Student: The target is an acyltransferase from Tetragenococcus halophilus, possibly one domain of it: MYIGKTRNSKVEVKVTLHNNSLVFFNDGCTFNKSSTFIASEGKDIVVGRDVMFSSGCWLRNSDVHMIYDENKRRINESSDIIIGDHVWVGQNSYILKGSCIGSGSIIGLGSVVAKNIETNSSNAGNPVKKIKDHIFWDRQSSHFFVEKDTKKIKYM

The starting minibinder is: RFPEVVEVRVGDFDVTIRVRRRDDGSVDLWITFDPNPDAPSPPSEVAIPVFVRLTDGDVEIEVEE

Predicted complex (target, then binder):
Amino acid sequence: MYIGKTRNSKVEVKVTLHNNSLVFFNDGCTFNKSSTFIASEGKDIVVGRDVMFSSGCWLRNSDVHMIYDENKRRINESSDIIIGDHVWVGQNSYILKGSCIGSGSIIGLGSVVAKNIETNSSNAGNPVKKIKDHIFWDRQSSHFFVEKDTKKIKYM
Amino acid sequence: RFPEVVEVRVGDFDVTIRVRRRDDGSVDLWITFDPNPDAPSPPSEVAIPVFVRLTDGDVEIEVEE
């Protein structure tokens, strides 16, 4: 497991590792209260730079139990989760196995993600659906909003 | 519930890693970074990168300075 440089004044992260799985957080990630990351069966959770995790996020790359079809073939193998840079993961969101989340995207509060998410898109729901393309978001609280400062926002 | 605890001071932070080993060979980690008493408010530096390695029966923690 690896945690890069974080901007938080306090960090709390819960991680489960199994069978040489990697949980990797690149620099600039932030964690607003406890979030949980479960990496099983040698599959990884890889997080890019400057990702904002809101409170109560759950990332699981495994169902933790086997599911078989009528031919006794396993149908629910674990699969990597990959998060790009500058992603906003909304409060109480679930990111499931095999999800690839594009840089600059938003996952809305309470969403369930089990698919690929396009870069610079806003998404929400269970199952998650794209709301808007061609967006970008800013870490600054809206309580400090000043219209003239919008020229300083970095597009990710 | 977390019988194994590792504590290390890293720059402006006290890092605590609480470890629970399960019978199925999985390992739970509960990791906290707290500003140490001598740190500025807010801390002038972000937490230094922390690497946690799990081997059979061992938890190794490396801190890059």

Where do they meet?

Tutor: Along the target's N-terminal stretch. Binder strand 3 makes backbone hydrogen bonds with target V11, V13, V15 and L17, and strand 4 with target M1 and I3. All structures and binding outcomes here are computed, not measured.

Student: Binder E45 has no steady contact, while P49 rests on target Y2 and K5. What is the expected effect of E45N with P49V?

Tutor: Binding is expected to diminish sharply. No reliable pose emerges, so contacts cannot explain why.

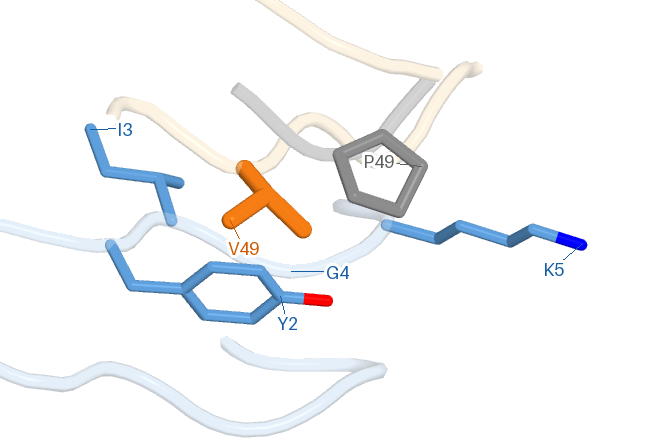
P49V overlaid on the earlier pose by target Y2 to K5, with the old side chain gray, the new orange and target residues blue. Throughout, dashed lines are the polar contacts of just the one model drawn; some don't hold up in repeat predictions, and the text doesn't count them.

Student: Binder A47 grazes target K5, and V52 bonds to target M1's backbone. Tighter or looser after A47T and V52A?

Tutor: Looser, by prediction. The binder shifts: T47 meets target Y2, A52 pairs with target V23, and the bond to target I3 disappears. Alanine may anchor strand 4 less well.

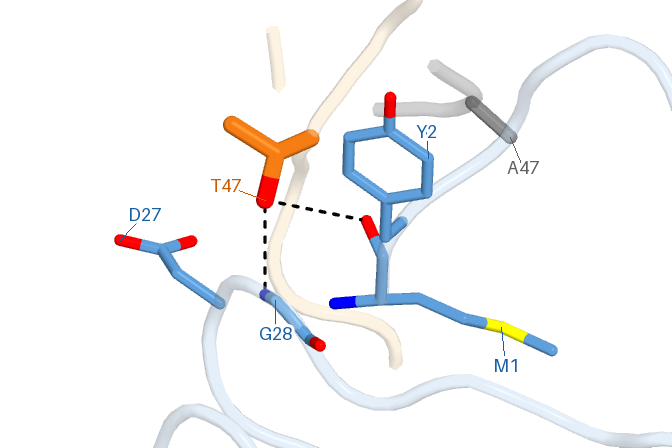
A47T near target M1, Y2, D27 and G28, with the old binder overlaid on the new pose.

Student: In strand 3, D28 hydrogen-bonds to target T16, T32 touches target E12, and F33 contacts target I3 and V11. Do D28Y, T32S and F33Y help or hurt?

Tutor: They are predicted to hurt badly, leaving no dependable pose. A lost hydrogen bond or a buried hydroxyl could be responsible.

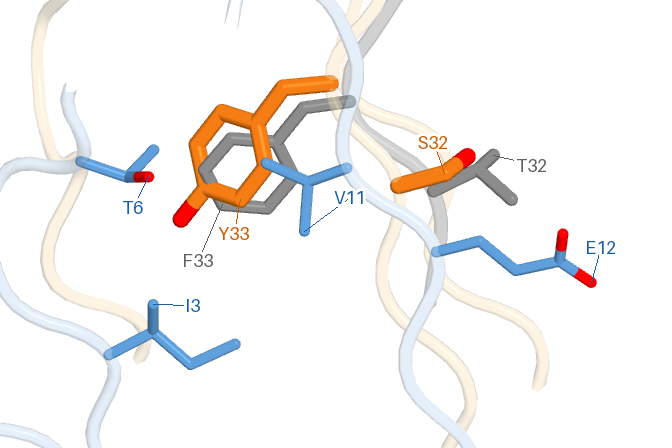
F33Y and T32S overlaid on the earlier pose by target I3, T6, V11 and E12.

Student: What should I expect from D28M and P43H, replacing that partner of target T16 and a loop proline grazing target S9?

Tutor: Much weaker predicted binding, with no settled pose. Both variants lacking D28 fare badly, suggesting its hydrogen bond matters, though neither isolates it.

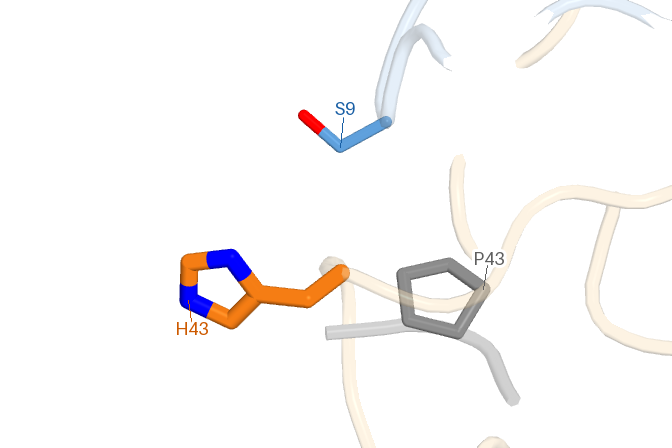
P43H overlaid on the earlier pose by target S9.

Student: Binder V27 pairs with target L17, and F51 leans on target Y2. Tighter or looser after V27I and F51M?

Tutor: Neither, really, as modelled. Both contacts persist, plausibly because the replacements stay hydrophobic. The starting design remains the incumbent.

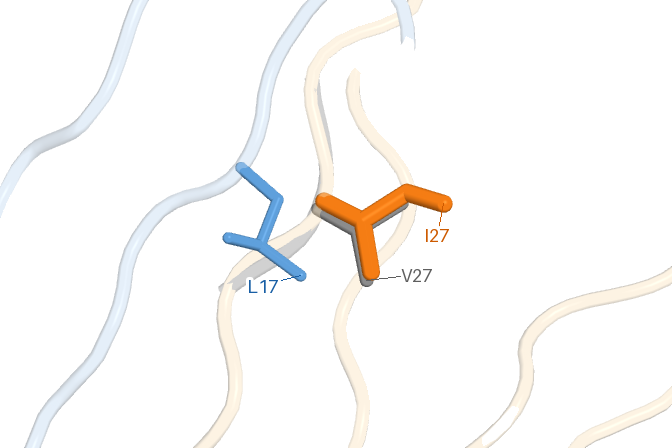
V27I beside target L17.

Student: Binder I31 touches target M1 and I3, F33 touches target I3 and V11, and loop residue I48 has no steady partner. Do I31V, F33I and I48V help or hurt?

Tutor: They help, by prediction, and this becomes the incumbent. V31 and I33 keep their backbone bonds but leave target I3, while binder L29 and V52 gain packing against target M1. Smaller, beta-branched side chains may let the strands settle together, though no single mutation can be credited.

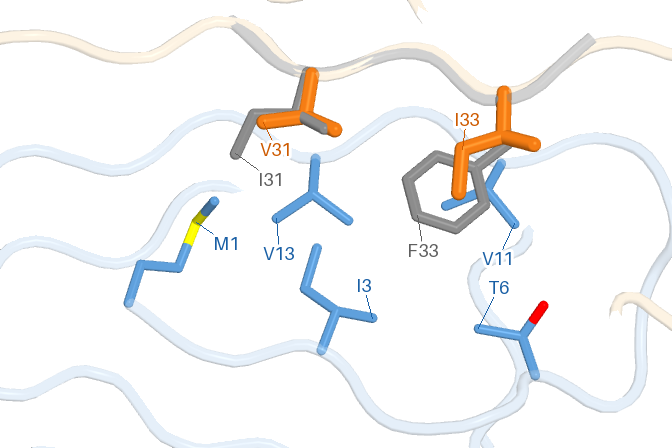
I31V and F33I among target M1, I3, T6, V11 and V13.

Student: Binder P49 and F51 both touch target Y2, and the proline also reaches target K5. What is the expected effect of P49T with F51V?

Tutor: Binding is expected to diminish. Both still meet target Y2, but T49 loses target K5 and binder F13 loses target S9. Polar threonine may suit this patch less well.

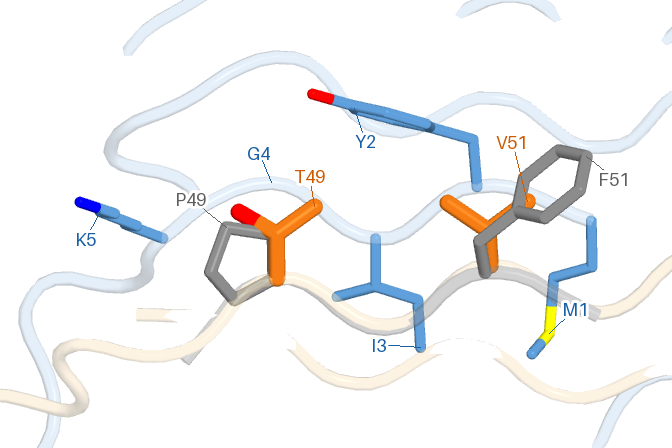
P49T and F51V along target M1 to K5.

Student: In the binder's loop, P43 rests on target S9 and A47 skims target K5. Tighter or looser after P43T and A47M?

Tutor: Neither, in the prediction. T43 and M47 only brush those partners, so the longer methionine apparently finds nothing to fill.

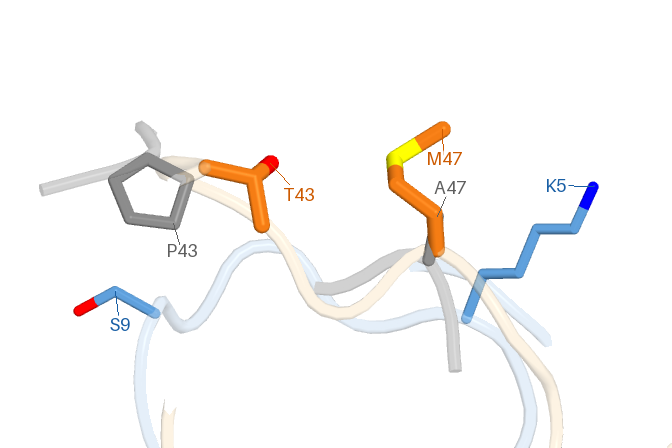
A47M and P43T near target K5 and S9.

Student: Binder V46 grazes target K5, T6 and N8, P49 touches target Y2 and K5, and V50 pairs with target I3. Do V46T, P49I and V50E help or hurt?

Tutor: They are predicted to hurt. I49 takes over the backbone bond to target I3, and E50 lies against target Y2. That suggests strand 4 slips by one residue.

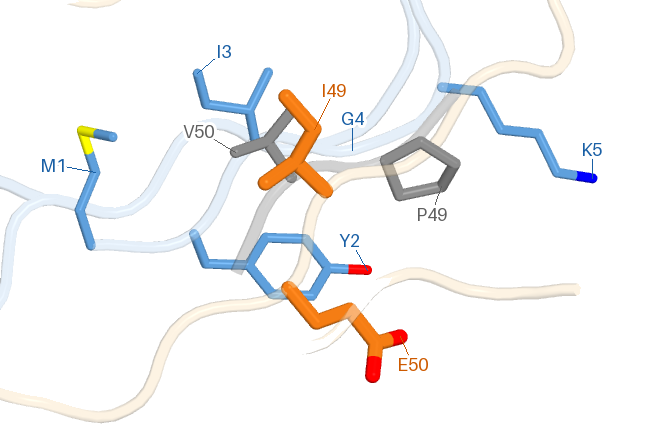
P49I and V50E along target M1 to K5.

Student: And the expected effect of just P49I and V50E, from those same contacts?

Tutor: Weaker predicted binding again, with the same exchange of partners, so the loss does not need V46T. Isoleucine offers a backbone NH that proline lacks, and glutamate resists burial; either might encourage slipping.

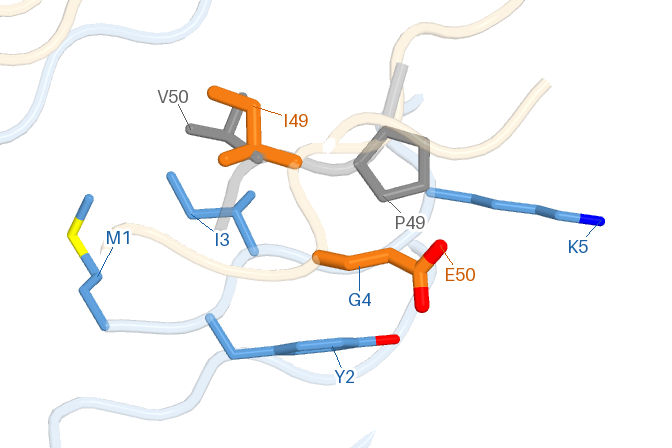
P49I and V50E beside target M1, Y2, I3, G4 and K5.

Student: Binder S44 brushes target N8 and S9, and F51 lies on target Y2. Tighter or looser after S44P and F51A?

Tutor: Tighter, as computed, giving a new incumbent. P44 only grazes target S9, and A51 target M1 and Y2, but binder V46 gains a backbone bond to target N8. Proline may steady the loop, and the aromatic ring seems dispensable.

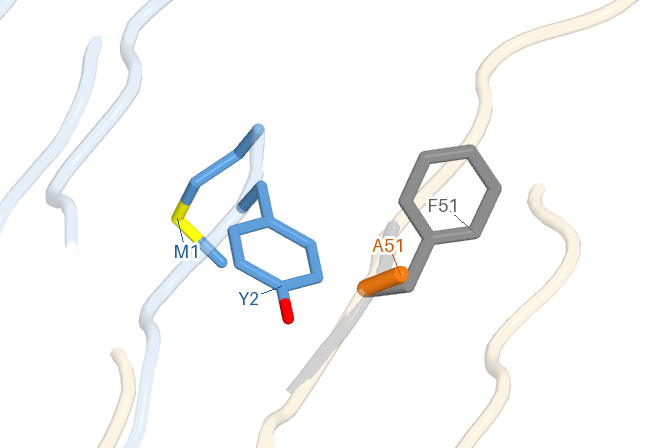
F51A beside target M1 and Y2.

Student: Binder V31 touches target M1 and V13, and I33 touches target V11. Do V31I and I33Q help or hurt?

Tutor: They hurt predicted binding greatly. Both keep their backbone bonds, but the loop's bonds rearrange and binder D34 loses its salt bridge to target K10. Polar glutamine probably fits poorly against target V11, though added bulk at 31 may contribute.

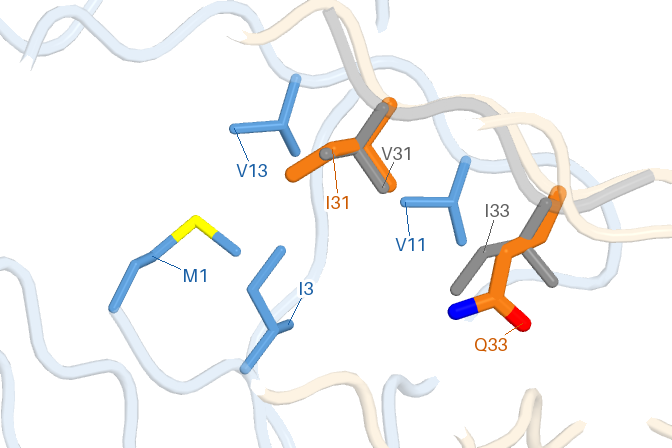
V31I and I33Q among target M1, I3, V11 and V13.

Student: Binder D34 has that salt bridge, E45 now touches target R7, and P49 covers target Y2, G4 and K5. What should D34E, E45N and P49V do?

Tutor: They are expected to have little effect. E34 keeps the charge and the bridge, N45 touches target R7 and N8, and V49 retains target Y2 and G4. The incumbent stays.

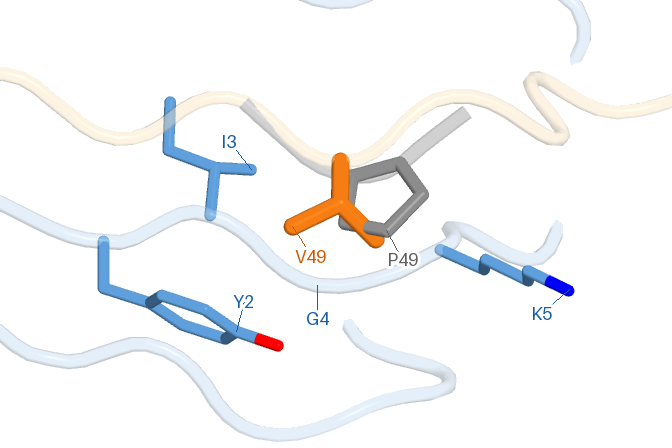
P49V beside target Y2 to K5.

Student: Binder A39, in the loop, lacks a steady contact, and V50 pairs with target I3. Tighter or looser after A39V and V50E?

Tutor: Far looser, by prediction, with no trustworthy pose. All three variants carrying V50E lose ground, suggesting that charge is unwelcome there, although it never comes alone.

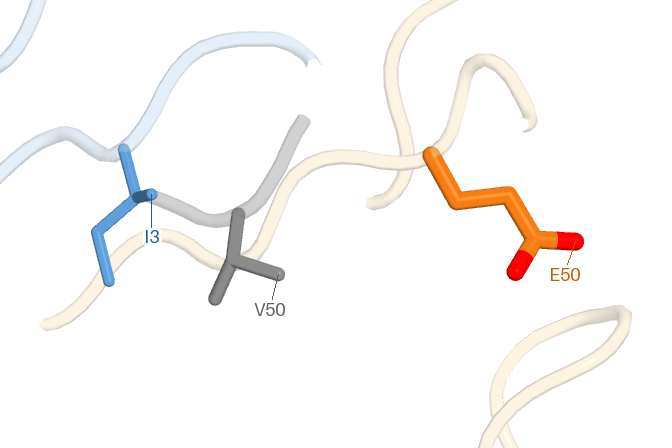
V50E overlaid on the earlier pose by target I3.

Student: Binder W30 lies across target E12 and K14, hydrogen-bonding to the glutamate. E45 touches target R7, and P49 target Y2, G4 and K5. Do W30Y, E45N and P49V help or hurt?

Tutor: They are predicted to hurt severely. Y30 keeps the packing but loses the hydrogen bond, the pose shifts, and N45 and V49 lose their partners. Those two mutations are tolerated alongside D34E, so losing tryptophan is the likeliest cause, though the pair also harms the starting design.

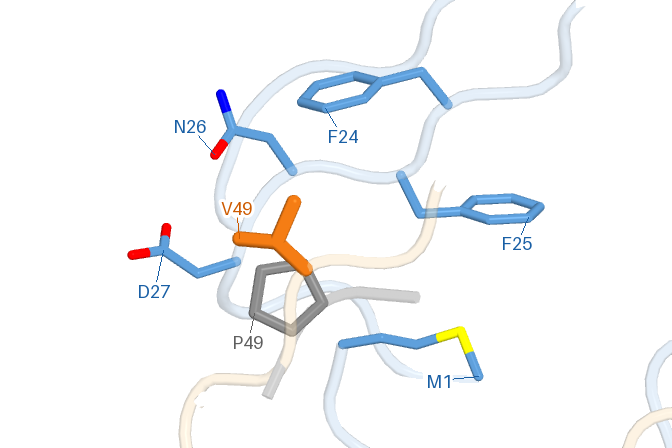
P49V near target M1 and F24 to D27, with the old binder overlaid on the new pose.

Student: Binder V19, in strand 2, has no steady target contact, while P49 covers target Y2, G4 and K5. What is the expected effect of V19I with P49V?

Tutor: Binding is expected to improve, making this the incumbent. V49 keeps all three contacts, I19 gains none, and the salt bridge to target K10 disappears, so contacts do not explain the gain. I19 might firm up the binder's fold; given its mixed history, P49V seems to depend on context.

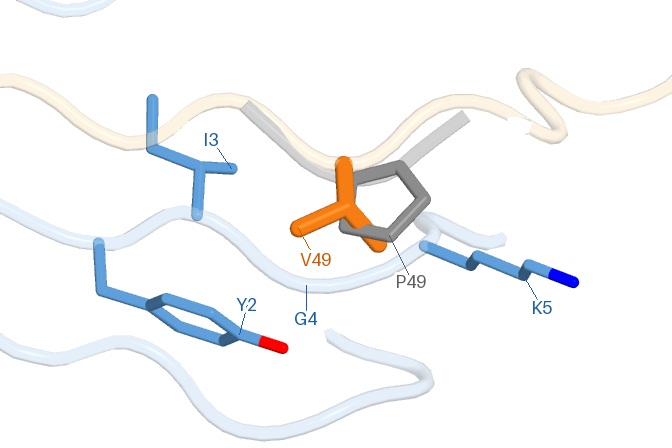
P49V against target Y2 to K5.

Student: Which design is best overall?

Tutor: That one, carrying V19I, I31V, F33I, S44P, I48V, P49V and F51A. It is predicted to bind far better than the start, with a confidently modelled interface: RFPEVVEVRVGDFDVTIRIRRRDDGSVDLWVTIDPNPDAPSPPPEVAVVVAVRLTDGDVEIEVEE

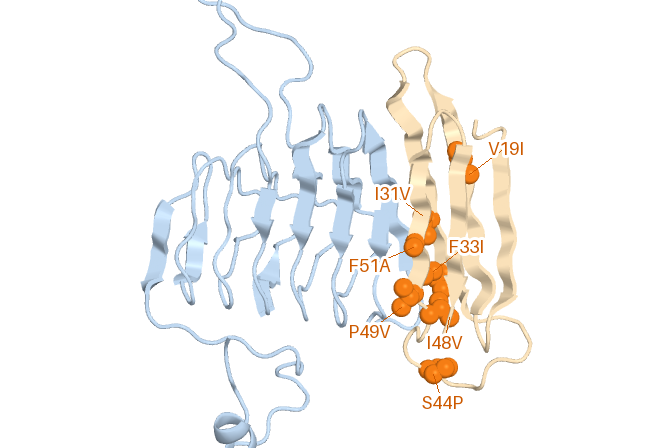
The final complex, with the target pale blue, the binder pale orange and side chains differing from the start as orange spheres.

Student: What does this target want from a binder?

Tutor: The predictions favor backbone pairing on two fronts: binder positions 27, 29, 31 and 33 with target L17, V15, V13 and V11, and binder 50 and 52 with target I3 and M1. Between them, binder V46 bonds to target T6 and N8, perhaps aided by proline at 44.

For side chains, they favor compact, branched hydrophobics at 31 and 33, valines at 50 and 52, and proline or, in some contexts, valine at 49. Alanine suffices at 51. They also favor keeping aspartate at 28 for target T16 and tryptophan at 30 for target E12 and K14. They disfavor variants with glutamate at 50, a polar group at 33 or a shifted strand 4, though each of these lessons is inferred from mutations made together.